User: The target is a GNAT family acetyltransferase from Streptomyces: MSDPEIRDDRAAGRLEAVSGGEVVGRIEYFVLESPERALVPVHTVVEPAHEGKGIAGSLARELYALAGREHSAVASLCPYVTKWAERHPDEAQPADEALHAAAKDWLRAHPGRF

The starting design is a 72-residue minibinder: DPETREYIFKNGDGRYIVVTVIRDKNGKIYAYMYKEKLDENGNPVELPPMLPVTEEEVEDLILIARALAARR

Predicted complex (target, then binder):
Amino acid sequence: MSDPEIRDDRAAGRLEAVSGGEVVGRIEYFVLESPERALVPVHTVVEPAHEGKGIAGSLARELYALAGREHSAVASLCPYVTKWAERHPDEAQPADEALHAAAKDWLRAHPGRF
Amino acid sequence: DPETREYIFKNGDGRYIVVTVIRDKNGKIYAYMYKEKLDENGNPVELPPMLPVTEEEVEDLILIARALAARR
């Protein structure tokens, strides 16, 4: 069984795990520009046939790596990503409370963005 | 007996986004968000993991589900 490759569809706001040419898992996110640039994951999904293979964890890890390469924070609104980050403090710098609150405020103001 | 509540958001293309919240007798809360839709072949689209959550995280899931359902 091939390991999935992870690709970023920035225009769609999706970080996708692909196996055999098909998306088998994803993180959906938006980009916050103020008070600082942040990726804001909101939804994590893994196809049922691929659960238990570490795909969601690999997606969370790549999200934080992607943010780091862009010098962006991560302000998670997704419980899976939040719990993953708590378990991996060496790979996931927490967002401050003000940034997290700004992400929620943005989502309230733009409900159709996703 | 656990208490289960569902918050259902329907968008205009026939998809549902559902937040299921389960509160057990000990006050522990589990929740998940999923799309409840069959694909073109009749198969379920997604089955998300159930996670332990706080009350604030439940509110966040409902906010997110409403925002996703507002998409066209």

How does it sit?

Advisor: None of these binders has been made or tested; all structures and binding effects are predictions. The binder's helix lays Leu61, Leu63, Ile64, Ala67 and Leu68 against a largely nonpolar surface that includes the target's Val42, Leu77, Pro79, Leu107 and Phe114. Salt bridges join binder Glu56 and Asp60 to target Lys104, binder Glu57 to target Lys83, and binder Arg71 to target Glu28.

User: In the binder's helix, Glu57 pairs with target Lys83, and Ile64 touches target Val42 and Leu77. What is the impact of tyrosine in place of Glu57 and methionine in place of Ile64?

Advisor: Predicted binding strength decreases, so the starting design remains the parent, meaning the best design so far. The mutant has no reliable pose. Losing the salt bridge or crowding position 64 could be responsible.

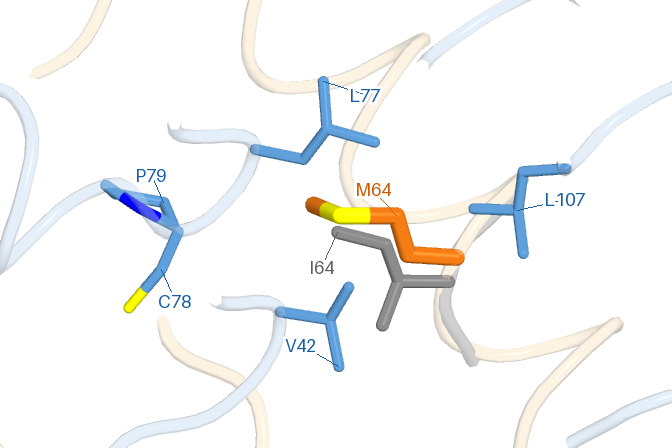
Methionine in place of Ile64, with the old side chain gray, the new one orange, and target residues including Val42 and Leu77 blue. In every panel, a dashed line is a polar contact in that particular model; the description keeps to bonds found in a majority of the models.

User: The helix's Ala67 and Ala70 touch target Phe114 and Pro111, respectively. Do glutamate in place of Ala67 and leucine in place of Ala70 improve recognition?

Advisor: No; predicted recognition is about the same, and the parent stays. Glu67 meets target Leu107 and Pro111, while Leu70 meets target Pro111 and Gly112. This end of the helix seems to accept larger side chains without net benefit.

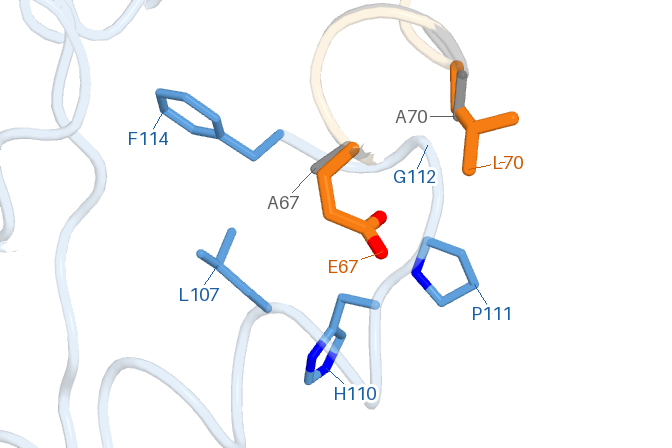
Glutamate and leucine in place of Ala67 and Ala70, near target Leu107, Pro111 and Gly112.

User: Binder Pro52 makes a backbone hydrogen bond to target Lys83, Arg66 has no steady partner, and Ala67 and Arg71 touch target Phe114. Can a mutant with tyrosine in place of Pro52, isoleucine in place of Arg66, leucine in place of Ala67 and phenylalanine in place of Arg71 out-bind the parent?

Advisor: No, it roughly ties in the predictions and is set aside. The pose shifts: Tyr52 keeps the hydrogen bond, Ile66 and Phe71 make no lasting contact, and Leu67 takes over target Leu107 and Arg108 from binder Leu63. New packing may offset the loss of Arg71's salt bridge.

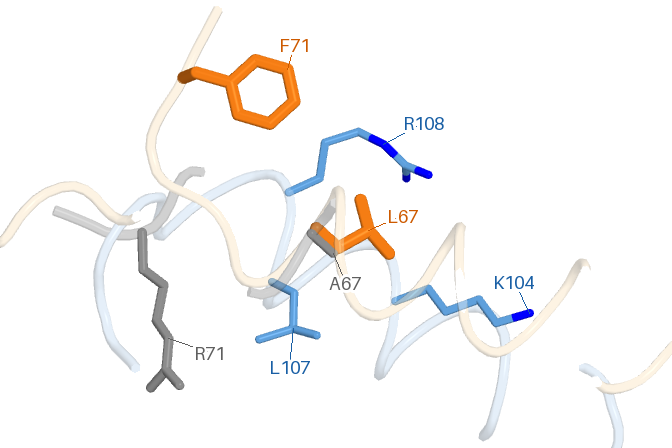
Leucine and phenylalanine in place of Ala67 and Arg71, with the parent overlaid on the mutant's pose beside target Lys104, Leu107 and Arg108.

User: Helix residue Leu61 rests on target Pro79, and Arg71, just past the helix, pairs with target Glu28. How do alanine in place of Leu61 and glutamate in place of Arg71 affect binding?

Advisor: Computed binding strength decreases, and no convincing pose emerges. Alanine offers less packing surface, and glutamate may repel target Glu28, but their effects cannot be separated.

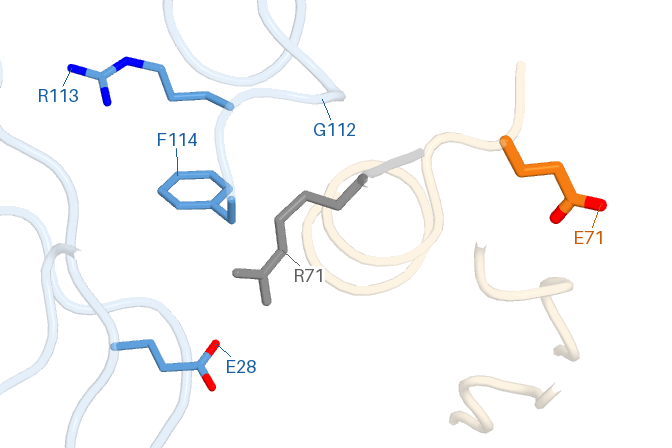
Glutamate in place of Arg71, overlaid on the parent's pose near target Glu28 and Phe114.

User: Loop residue Pro52 hydrogen-bonds to target Lys83, and Ile64 sits against target Val42 and Leu77. Do alanine in place of Pro52 and valine in place of Ile64 improve recognition?

Advisor: Yes, predicted recognition improves, and this mutant becomes the parent. Ala52 only grazes target Lys83, while Val64 keeps both partners. Valine retains isoleucine's branching with one carbon fewer, which may seat the helix more comfortably, though either replacement could contribute.

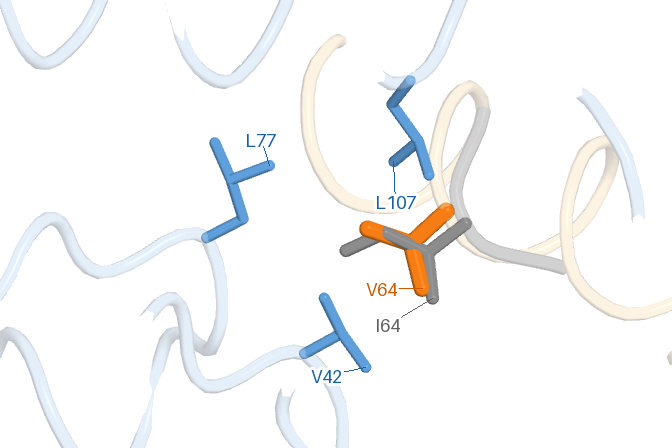
Valine in place of Ile64, beside target Val42, Leu77 and Leu107.

User: In the binder's loop, Val45 has no steady partner and Pro49 brushes target Tyr80; in its helix, Val64 touches target Val42 and Leu77, and Leu68 target Phe114. Can a mutant with tyrosine, methionine, leucine and tryptophan in their respective places out-bind the parent?

Advisor: No, it is predicted to fall far short, with no dependable pose. Extra bulk at 64 and 68 may push the helix away, although the loop replacements could also matter.

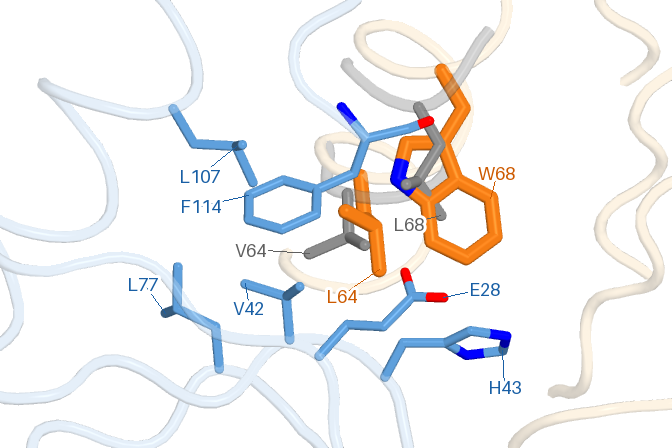
Leucine and tryptophan in place of Val64 and Leu68, near target Val42, His43 and Phe114.

User: Binder Val45 lacks a steady contact, and Ala52 grazes target Lys83. What is the impact of leucine in place of Val45 and proline in place of Ala52?

Advisor: Predicted binding strength is essentially unaffected, so the parent stands. Leu45 skims target Pro48, Pro52 skims target Lys83, and binder Arg71 loses its salt bridge. Restoring proline at no evident cost suggests that Val64 drove the earlier gain, though Leu45 clouds the comparison.

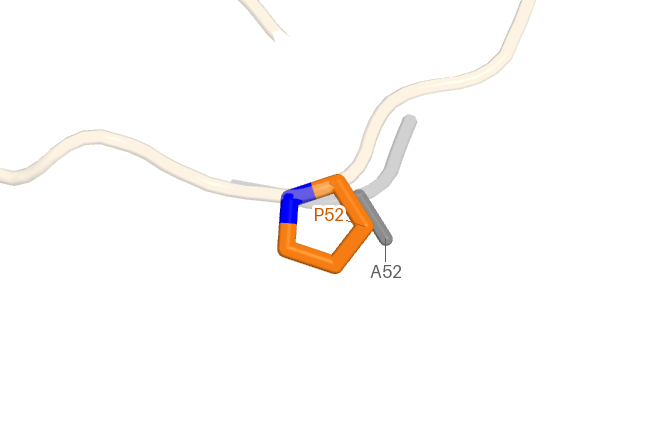
Proline in place of Ala52, with no target residue close enough to draw.

User: Loop residue Glu46 pairs with target Arg26 and touches target Val45, while Leu68 meets target Phe114. Do arginine in place of Glu46 and valine in place of Leu68 improve recognition?

Advisor: No, modelled recognition worsens sharply, leaving no trustworthy pose. Arginine would face a like charge, and valine may be too short to reach target Phe114.

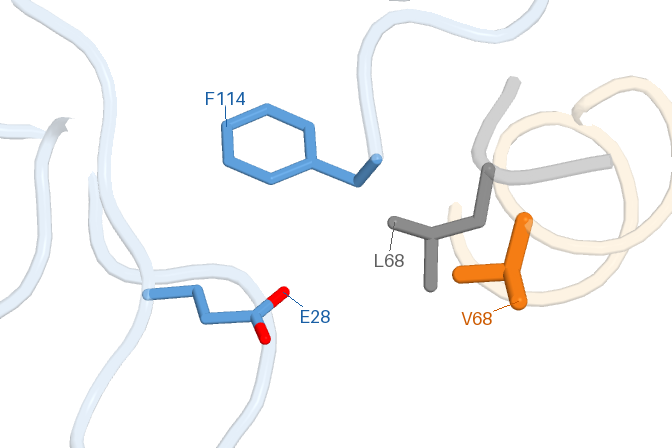
Valine in place of Leu68, near target Glu28 and Phe114.

User: Helix residue Leu63 lies against target Lys104, Leu107 and Arg108, and Arg71 engages target Glu28, Gly112 and Phe114. Can a mutant with proline in place of Leu63 and lysine in place of Arg71 out-bind the parent?

Advisor: No, its predicted binding falls far short, and its placement is uncertain. Proline probably distorts the helix, while lysine keeps the charge but lacks arginine's flat, hydrogen-bonding head.

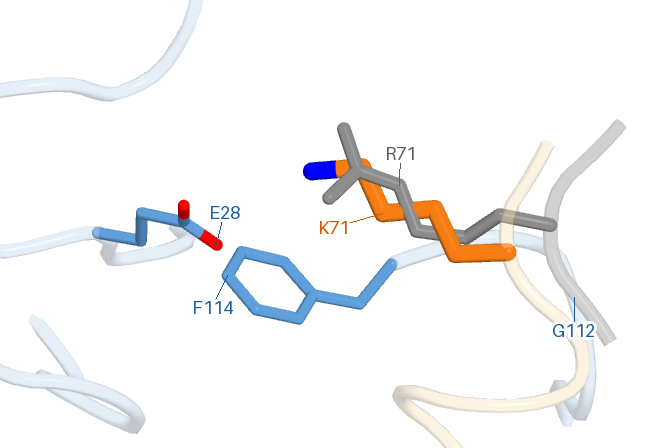
Lysine in place of Arg71, near target Glu28, Gly112 and Phe114.

User: Binder Glu46 pairs with target Arg26, and Leu63 lies by target Leu107. How do leucine in place of Glu46 and histidine in place of Leu63 affect binding?

Advisor: Expected binding strength decreases greatly, with no settled pose. Leucine cannot form the salt bridge, and the more polar histidine may suit target Leu107 and the neighbouring lysine and arginine stems poorly.

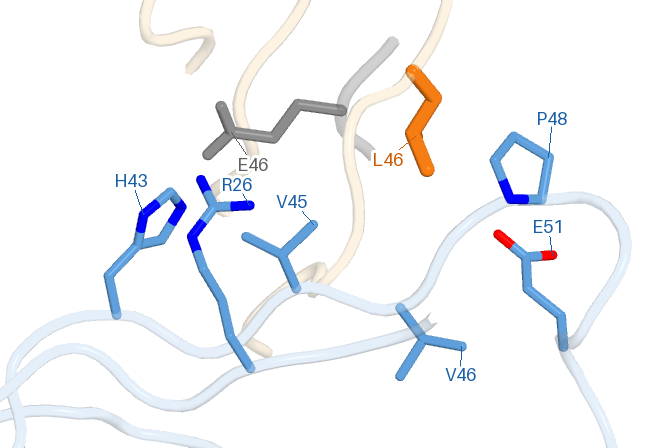
Leucine in place of Glu46, overlaid on the parent's pose near target Arg26, Val45 and Pro48.

User: With binder Glu46 on target Arg26 and Leu68 on target Phe114, do proline in place of Glu46 and methionine in place of Leu68 improve recognition?

Advisor: Yes, computed recognition improves, and both replacements carry forward. Pro46 rests on target Pro48, and Met68 spans target His43 and Phe114. The salt bridge thus appears dispensable. Proline may stiffen the loop, and flexible methionine may adapt to both rings.

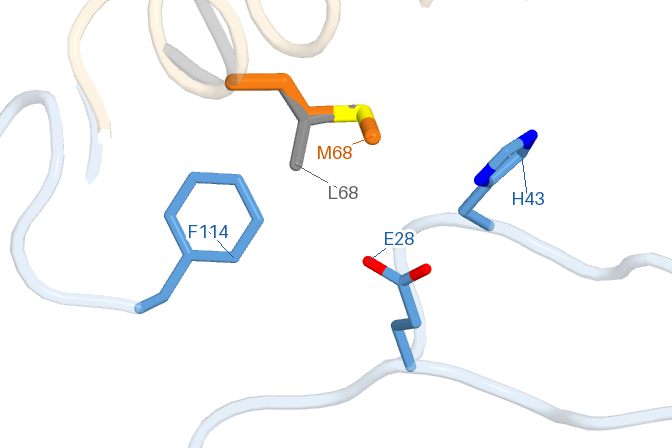
Methionine in place of Leu68, beside target His43 and Phe114.

User: Strand residue Lys35 now has no steady contact, while Glu57 pairs with target Lys83 but lies near target Glu86. Can a mutant with glutamate in place of Lys35 and glutamine in place of Glu57 out-bind the parent?

Advisor: Yes, it is predicted to, and it becomes the parent. Gln57 leans on target Pro79, while Glu35 finds no regular partner. Relieving repulsion from target Glu86 may outweigh the lost salt bridge, though Glu35 could help through longer-range electrostatics.

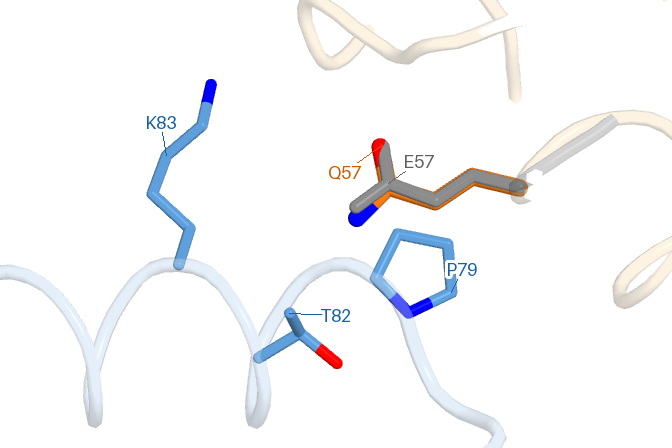
Glutamine in place of Glu57, near target Pro79, Thr82 and Lys83.

User: Binder Gln57 touches target Pro79, and Val64 touches target Val42. What is the impact of alanine in place of Gln57 and tyrosine in place of Val64?

Advisor: Predicted binding strength decreases steeply, and the mutant cannot be placed reliably. Tyrosine is probably too large for valine's space, and alanine may give up packing too.

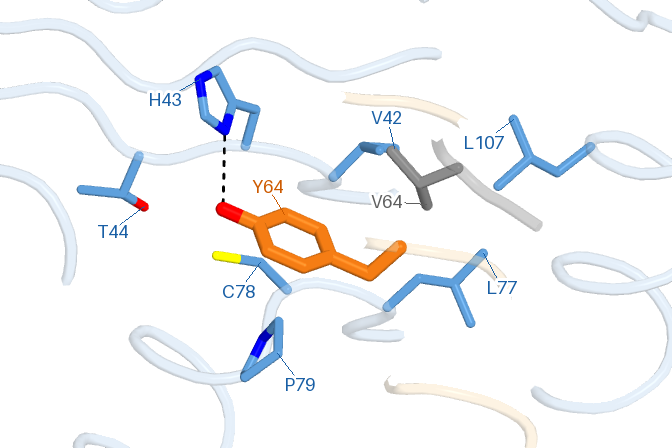
Tyrosine in place of Val64, among target Val42, His43, Leu77 and Pro79.

User: Binder Pro49 brushes target Glu51, and Leu63 contacts target Lys104, Leu107 and Arg108. Do asparagine in place of Pro49 and tyrosine in place of Leu63 improve recognition?

Advisor: No, predicted recognition is far worse, without a clear pose. An aromatic ring may fit badly at 63, and losing proline may loosen the loop.

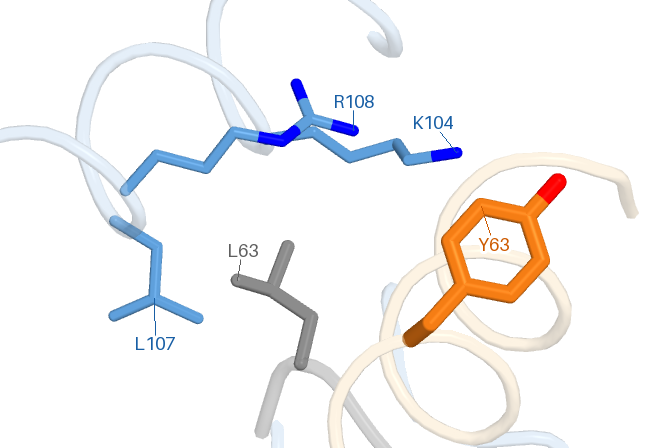
Tyrosine in place of Leu63, overlaid on the parent's pose near target Lys104, Leu107 and Arg108.

User: On the binder's third strand, Ile29 has no steady partner and Met33 touches target His43. Loop residue Lys37 pairs with target Glu47, and Leu61 meets target Pro79. Can a mutant with leucine in place of both Ile29 and Met33, arginine in place of Lys37 and glutamine in place of Leu61 out-bind the parent?

Advisor: Yes, in the predictions it can, and all four are kept. Arg37 and Gln61 retain their predecessors' partners, Leu33 only grazes target His43, and Leu29 stays unengaged. Binder Glu56 regains its salt bridge to target Lys104, while binder Ala52 and Gln57 lose contacts. These changes do not clearly explain the gain.

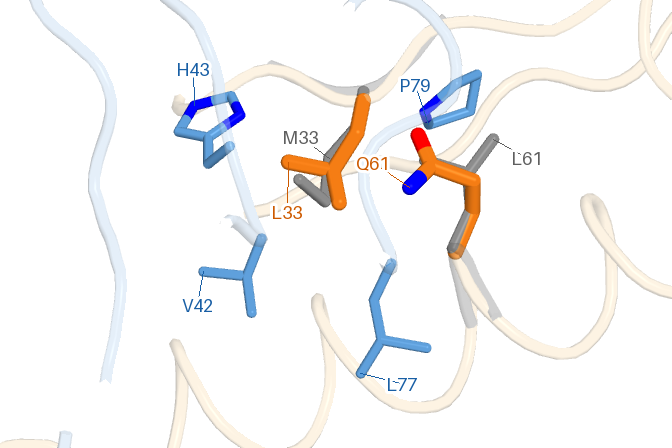
Glutamine and leucine in place of Leu61 and Met33, near target His43 and Pro79.

User: Binder Pro46 rests on target Pro48, and Val64 on target Val42. How do phenylalanine in place of Pro46 and lysine in place of Val64 affect binding?

Advisor: Modelled binding strength decreases greatly, and no credible pose remains. Lysine would bring a long, charged side chain into a nonpolar spot, a likely penalty, and phenylalanine may disturb the loop.

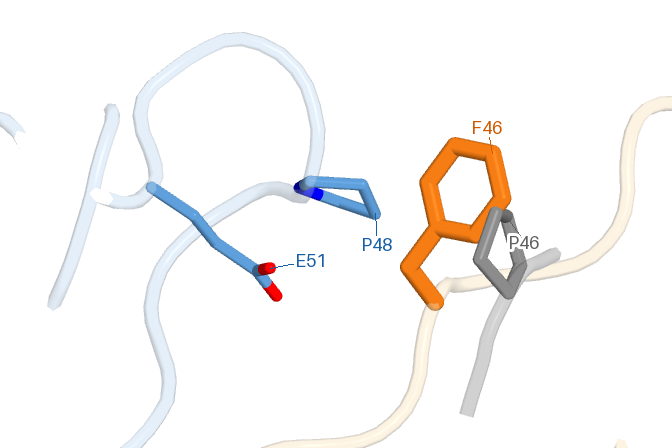
Phenylalanine in place of Pro46, overlaid on the parent's pose near target Pro48 and Glu51.

User: The binder's own Pro48 and Pro49 both skim target Glu51. Do tyrosine in place of Pro48 and glutamate in place of Pro49 improve recognition?

Advisor: No, computed recognition worsens greatly. Tyr48 holds no steady contact, Glu49 brushes target Tyr80, and binder Pro46 leaves target Pro48. The prolines may matter more for shaping the loop than for touching the target.

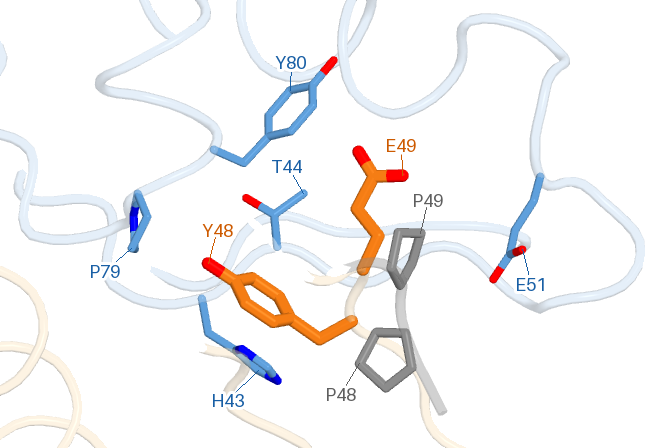
Tyrosine and glutamate in place of binder Pro48 and Pro49, near target Glu51 and Tyr80.

User: Binder Ala52 grazes target Lys83, while Ala67 touches target Leu107 and Phe114 and shares a backbone hydrogen bond with target Gly112. Can a mutant with glutamate in place of Ala52 and methionine in place of Ala67 out-bind the parent?

Advisor: No, the prediction is a near tie, and the parent stays. Glu52's backbone hydrogen-bonds to target Lys83, and Met67 adds target Pro111 to alanine's contacts. Both positions again seem tolerant, with extra contacts bringing no clear gain.

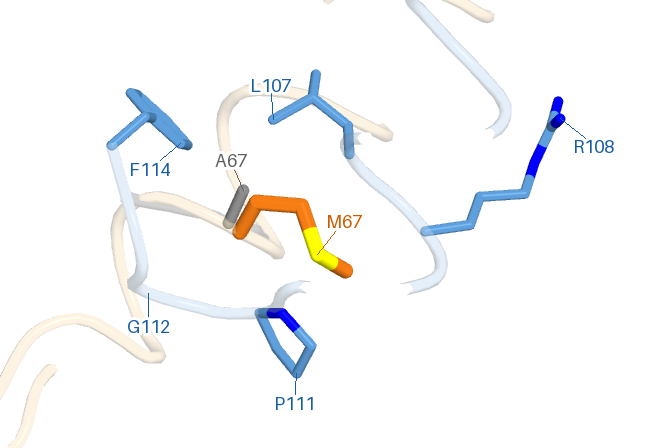
Methionine in place of Ala67, near target Leu107, Pro111, Gly112 and Phe114.

User: Which design is best overall?

Advisor: The parent carrying Leu29, Leu33, Glu35, Arg37, Pro46, Ala52, Gln57, Gln61, Val64 and Met68 has a confidently modelled interface and is predicted to bind far better than the start.

Its sequence is: DPETREYIFKNGDGRYIVVTVIRDKNGKLYAYLYEERLDENGNPVPLPPMLAVTEEQVEDQILVARAMAARR

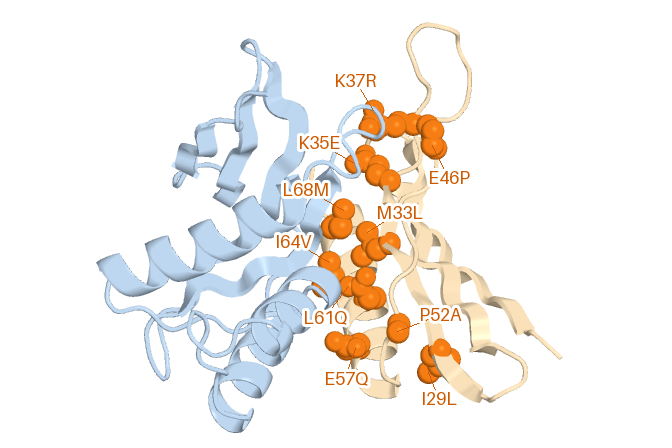
The final complex, with the target pale blue, the binder pale orange, and side chains that differ from the start as orange spheres.

User: What does this target want from a binder?

Advisor: The predictions favor a helix with closely fitted nonpolar side chains: leucine at 63 against target Leu107, compact valine at 64 on target Val42, and flexible methionine at 68 across target His43 and Phe114. Around them, they favor acids at 56 and 60 for target Lys104, and arginines at 37 and 71 for target Glu47 and Glu28. Binder Leu51, Val53 and Gln61 cover target Pro79, neutral glutamine seems to suit 57, and prolines at 46, 48 and 49 appear to shape the loop. Alanine suffices at 52, 67 and 70.

Because replacements come in groups, the warnings are inferences. The predictions disfavor bulk or charge at 64, proline or aromatic rings at 63, valine or tryptophan at 68, an acid at 71, and removing the prolines from 46, 48 and 49.